Side-chain swaps in a nanobody designed against a VapC toxin

The target is a VapC family toxin from a type II toxin-antitoxin system of the DPANN archaea, and the binder is a 116-residue nanobody. All structures and binding outcomes here are computed, and none has been measured.

Target sequence: MGYLIDTSILIEIENNNHRIIEEIEKLRHSAETNLFISIFNFCEIYYGAINKNEKNKSKTVERLNEYDLLNTTQKTGKIFCELLCELKKAGKLIPYFDLFIAAIAVENNLTLITGDNHFRNISRLHQVILTI

Starting design: EVQLVESGGGLVQAGGSLRLFCAASGFPVSSYLMAWLRQAPGKRREWVALIFDDGVIYYADSVKDRFTISRDNAKNTVSLQMNSLKPEDTAIYFCARYTGVWPSLWGQGTQVTVSS

Residues are numbered sequentially along each chain, not by an antibody scheme. The starting design lies against a largely helical surface. From CDR2, L50, F52, D54 and Y58 cover target H18, I21 and E22. From CDR3, Y98 hydrogen-bonds to target E25, V101 nestles among target I13, I21 and I24, and W102 rests against target L35, E66 and Y67. Framework residues R44 to W47 follow the target from E25 into the loop spanning H29 to T33.

1. What L50T does to predicted binding is weaken it. The CDR2 leucine leans on target E22, whereas the shorter threonine finds no lasting partner. Framework hydrogen bonds also shift: E46 loses its bond to target H29, and W47 trades one with the backbone of target E25 for one with that of H29. The starting design remains the working design.

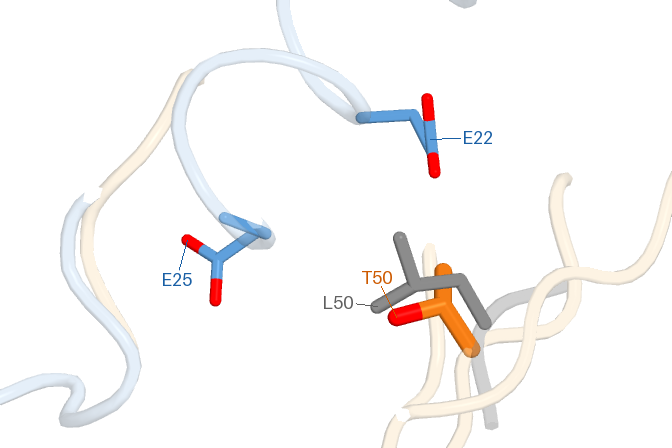
L50T near target E22 and E25, with the old side chain gray, the new one orange and target residues blue. In every panel, a dashed line is a polar contact in that particular model; some don't hold up in repeat predictions, and the text doesn't count them.

2. Consider L33N, in CDR1: predicted affinity rises. Leucine only grazes target I21, while asparagine hydrogen-bonds to target N16, so a polar amide seems more useful here. Binder V56 also meets target H18, although R44, L50 and D54 each give up a contact. N33 joins the working design.

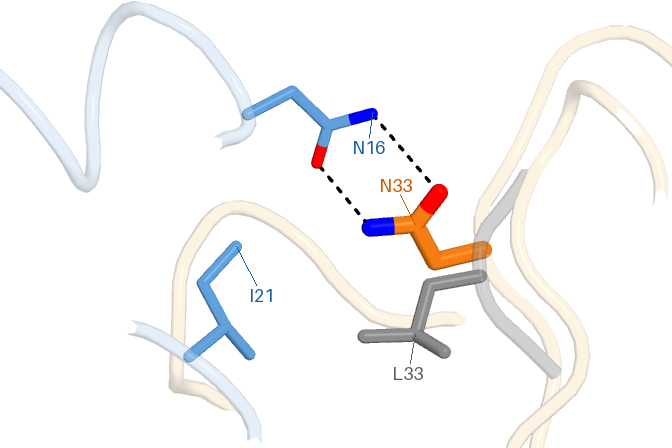
L33N beside target N16 and I21.

3. Next is Y98F, and computed affinity worsens. Removing the hydroxyl from this CDR3 ring removes its hydrogen bond to target E25, and the ring now hardly reaches that residue. A carboxylate probably makes a better neighbour for tyrosine than for phenylalanine. Y98 stays.

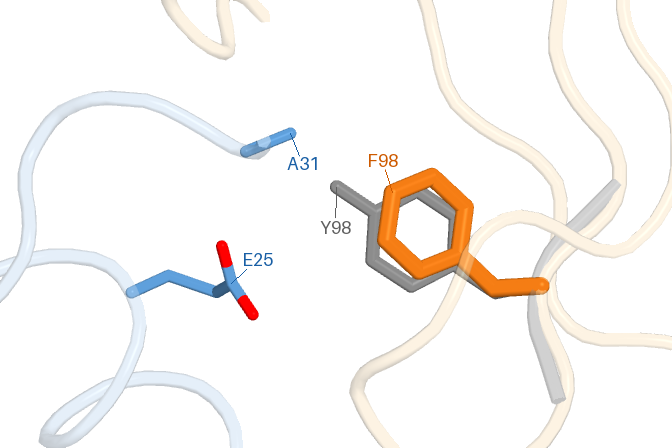
Y98F with target E25 and A31.

4. If the binder acquires W102V, the complex is expected to be less stable. Tryptophan spans target L35, E66 and Y67, but valine reaches only E66. Binder V101 picks up target Y67, apparently too little to replace the broad ring. The swap is dropped.

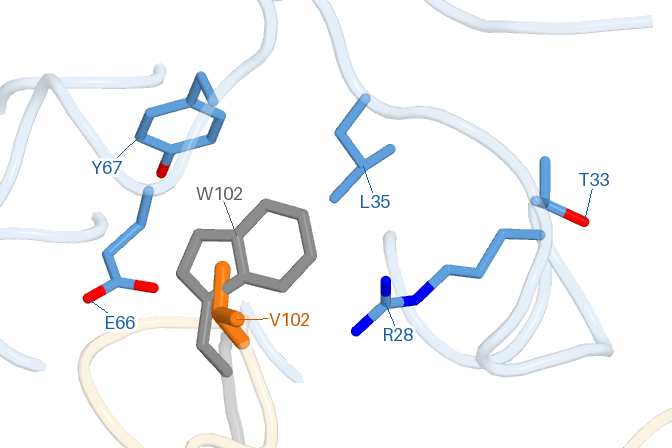
W102V among target L35, E66 and Y67.

5. Two swaps are made together, N33D and L50E, and the outcome is a steep decline in predicted binding. Beforehand, N33 bonds to target N16 and L50 skims target I21. The variant cannot be placed reliably, so its contacts are unknown. Added negative charge may sit poorly near target E22 and E25, but neither swap can be singled out. Both are discarded.

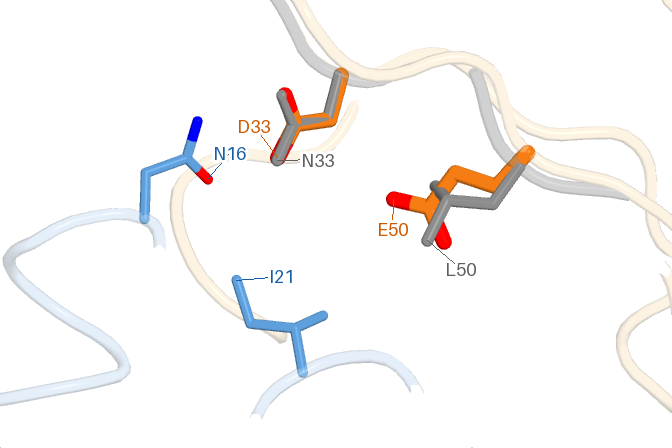
N33D and L50E laid onto the earlier design's pose, near target N16 and I21.

6. What F52S and D53Q do to modelled binding is weaken it greatly. In the working design's CDR2, F52 covers target N16, H18 and I21, while D53 just brushes N16. No trustworthy arrangement emerges for the variant. Losing the aromatic surface is a plausible cause, though the glutamine could contribute. Neither is kept.

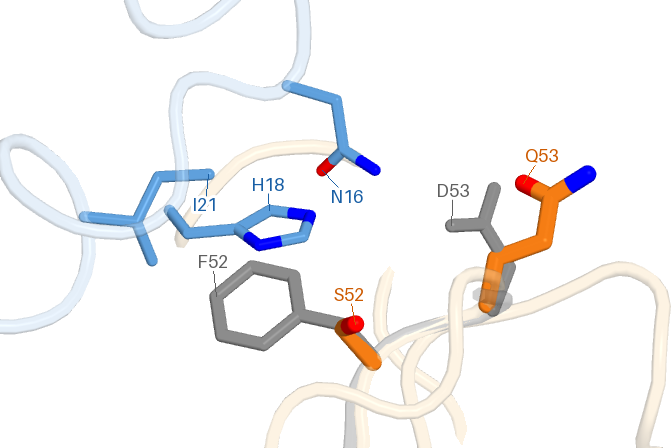
F52S and D53Q laid onto the earlier design's pose, near target N16, H18 and I21.

7. Consider V101M, which lowers predicted affinity. Methionine keeps valine's contacts with target I13, I21 and I24 and its backbone hydrogen bond to target R28, and it extends to target E25 and L35. The contacts do not explain the decline, and touching more residues is no guarantee of a gain. V101 stays.

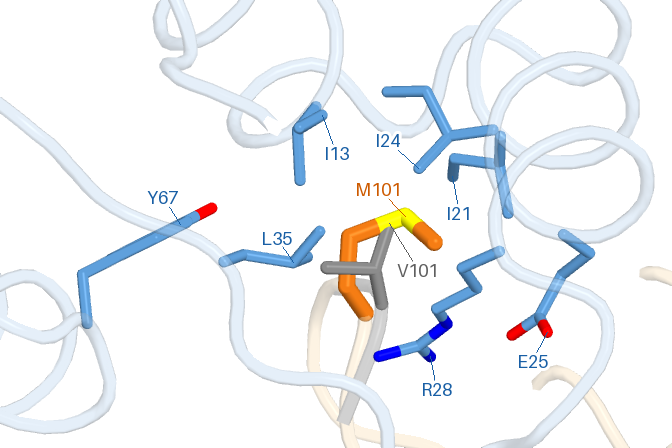
V101M among target I13, I21, I24, E25, R28 and L35.

8. Next is L50F, and computed affinity worsens. Leucine by now makes only glancing contact with target I21, and phenylalanine merely skims target I21 and E25, while binder W47 gains target K26. The ring seems to add bulk without finding a snug fit. L50 stays.

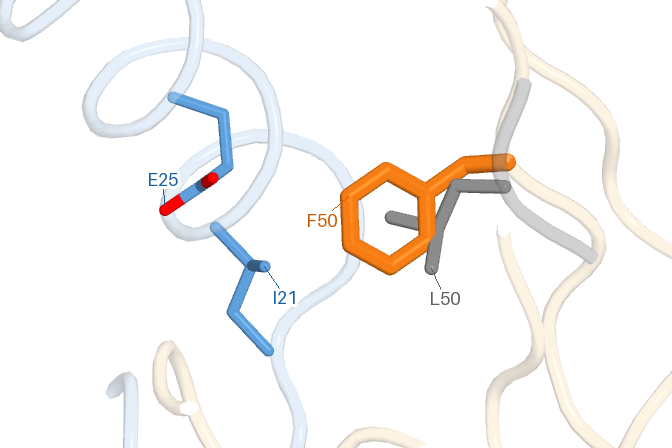
L50F near target I21 and E25.

9. Assuming the binder acquires W102Y, the modelled complex is less stable. Tyrosine still lies against target L35, E66 and Y67, and adds hydrogen bonds to the backbone of the first two. These contacts offer no clear reason for the loss, but together with step 4 the result suggests that tryptophan's larger surface matters. W102 is retained.

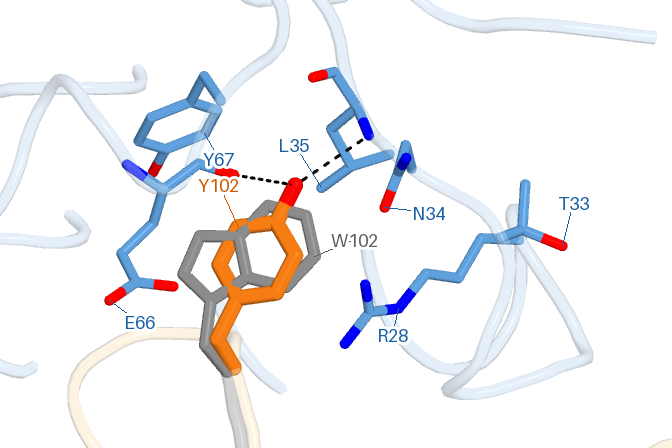
W102Y with target L35, E66 and Y67.

10. A swap is made in CDR2, Y58W, and predicted binding declines sharply. Tyrosine lies against target H18 and E22, whereas tryptophan meets E22 and K26. Over in CDR3, Y98 loses both its hydrogen bond and its close contact with target E25, so the bulkier ring may disturb how the binder seats. The swap is dropped.

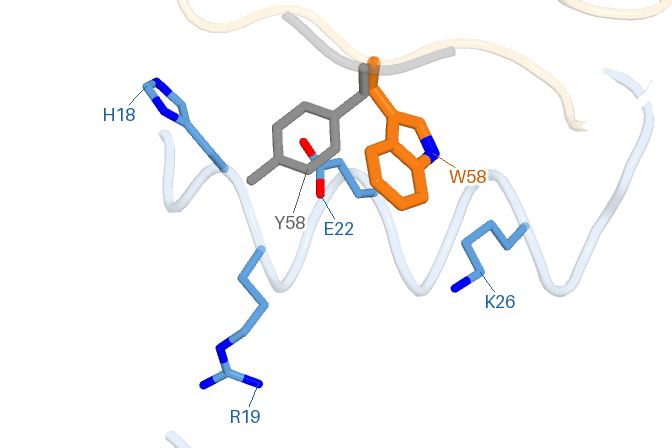
Y58W near target H18, E22 and K26.

11. What Y58K and Y98I do to predicted binding is weaken it substantially. Lysine gives up target H18 but forms a salt bridge with target E22, while isoleucine loses tyrosine's hold on target E25. The new charge pair evidently cannot carry the combination, though the two effects are not separated. Neither swap is kept.

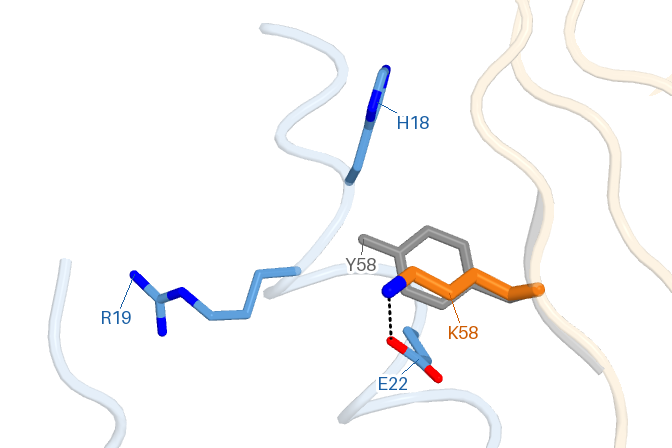
Y58K with target H18, R19 and E22.

12. Consider Y58I: relative to the working design, predicted affinity is raised. Isoleucine keeps target E22 and lets go of H18. In the framework, D61 gains a salt bridge with target K26 as R45 loses one with target E32. A more compact side chain may let this edge settle against the helix. I58 is carried forward alongside N33.

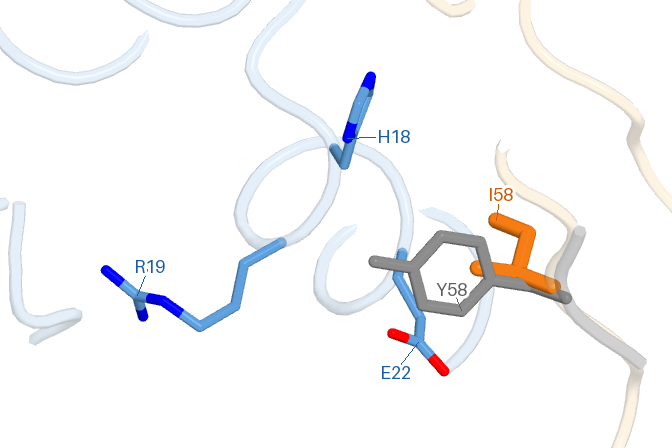
Y58I with target H18, R19 and E22.

13. Next is Y98T, and computed affinity worsens. Threonine appears too short to reach target E25 as tyrosine does, and it makes no persistent contact. The salt bridge from binder D61 to target K26 also disappears. Y98 stays.

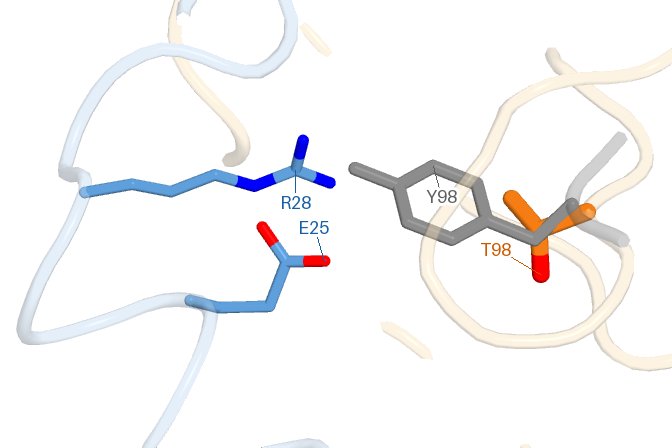
Y98T near target E25 and R28.

14. If the binder acquires I58A and Y59I, the complex is expected to be less stable. Alanine still meets target E22, but position 59 loses its faint contact with target K26. Binder F52 slips off target N16, D54 loses its hydrogen bond to target H18, and D61 loses its salt bridge. This suggests a general loosening around CDR2, and both swaps are discarded.

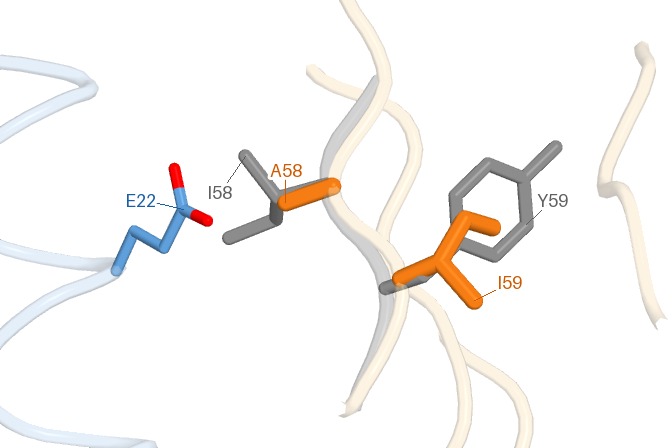
I58A and Y59I near target E22.

15. Two swaps are made in CDR2, F52V and D53H, and the outcome is a large decline in predicted binding. Valine retains target N16 and H18 but loses I21. Histidine preserves the hydrogen bond that D53 now makes to target N16 and also presses against it. Binder Y98 loses its bond to target E25. As in step 6, the missing ring is a suspect without being isolated. Neither is kept.

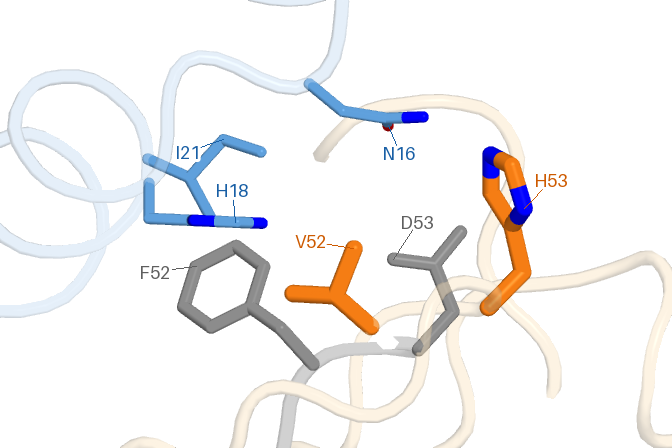
F52V and D53H with target N16, H18 and I21.

16. What T99E and V101I do to predicted binding is strengthen it. In CDR3, position 99 only grazes target R63 before and after. Isoleucine keeps target I13 and I21 and the backbone bond to target R28, but loses I24, and binder Y98 loses its bond to target E25. The contacts do not account for the gain; attraction between glutamate and arginine or a better hydrophobic fit might. Both swaps enter the working design.

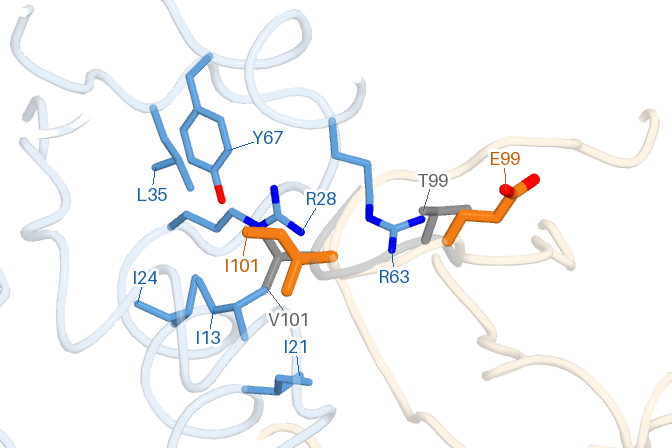
T99E and V101I with target I13, I21, I24, R28 and R63.

17. Consider I101E, which lowers predicted affinity sharply. Glutamate retains isoleucine's contacts, reaches target I24 and L35, and forms a salt bridge with target R28. However, its charge sits among hydrophobic side chains and close to the like charge of target E25, which probably costs more than the bridge returns. I101 stays.

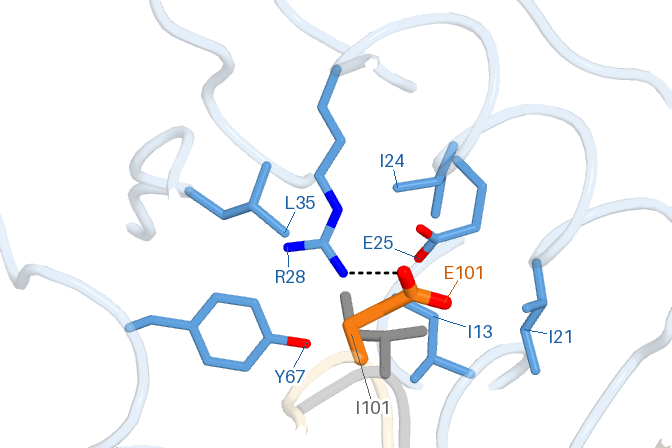
I101E among target I13, I21, I24, E25, R28 and L35.

18. Next come F52Y and I101K, and computed affinity worsens greatly. Both original residues lie against target I21, but the variant has no dependable placement from which to read new contacts. Lysine may be hard to bury in the hydrophobic patch, as glutamate appears to be, though the added hydroxyl at binder position 52 could also matter. Both are dropped.

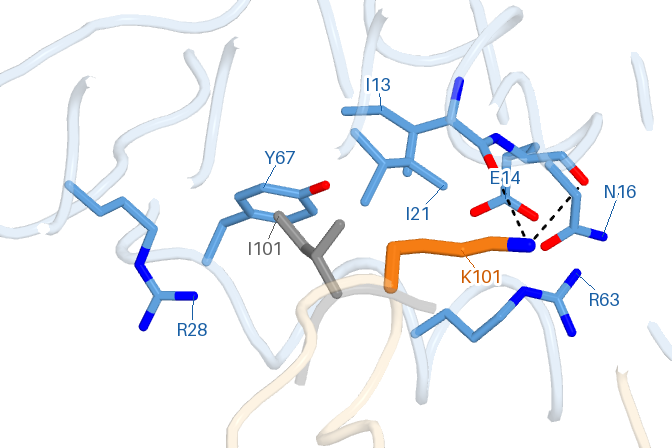
I101K near target I13, I21 and R28.

The best design overall comes from step 16. It carries L33N, Y58I, T99E and V101I, has a confidently modelled interface, and is predicted to bind far better than the starting design.

Final design: EVQLVESGGGLVQAGGSLRLFCAASGFPVSSYNMAWLRQAPGKRREWVALIFDDGVIIYADSVKDRFTISRDNAKNTVSLQMNSLKPEDTAIYFCARYEGIWPSLWGQGTQVTVSS

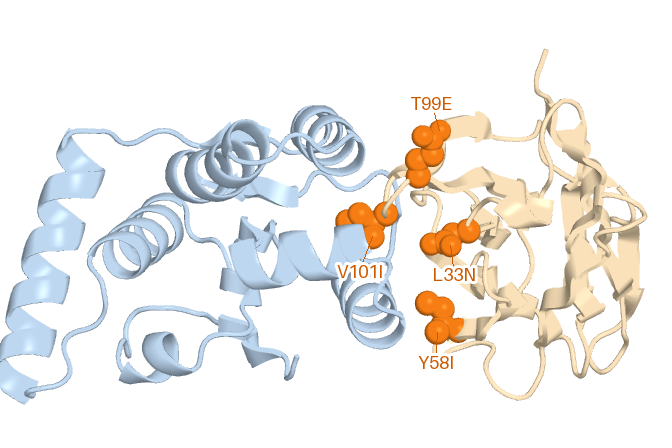
The whole final complex, with the target pale blue, the binder pale orange and side chains that differ from the start as orange spheres.

The predictions favor a binder with hydrophobic anchors and polar partners around them. In CDR3, that means a branched, uncharged side chain at 101 against target I13 and I21, and tryptophan at 102 across target L35, E66 and Y67. Isoleucine at 101 and glutamate at 99 are supported only as a pair. In CDR2, they favor isoleucine at 58 against target E22, leucine at 50, and phenylalanine at 52 over target N16, H18 and I21, although 52 is never changed alone.

Around these anchors, binder N33 and D53 hydrogen-bond to target N16, D54 bonds to target H18, D61 pairs with target K26, and framework R44 to W47 hold the target's loop. Tyrosine is preferred at binder position 98, even though its hydrogen bond is absent from the final model.

The predictions argue against charge or methionine at 101, smaller residues at 102, tryptophan at 58, and paired swaps that remove the ring at 52 or put acids at both 33 and 50. They also caution against choosing a swap just for an extra hydrogen bond or salt bridge, since several variants gain one and still fare worse.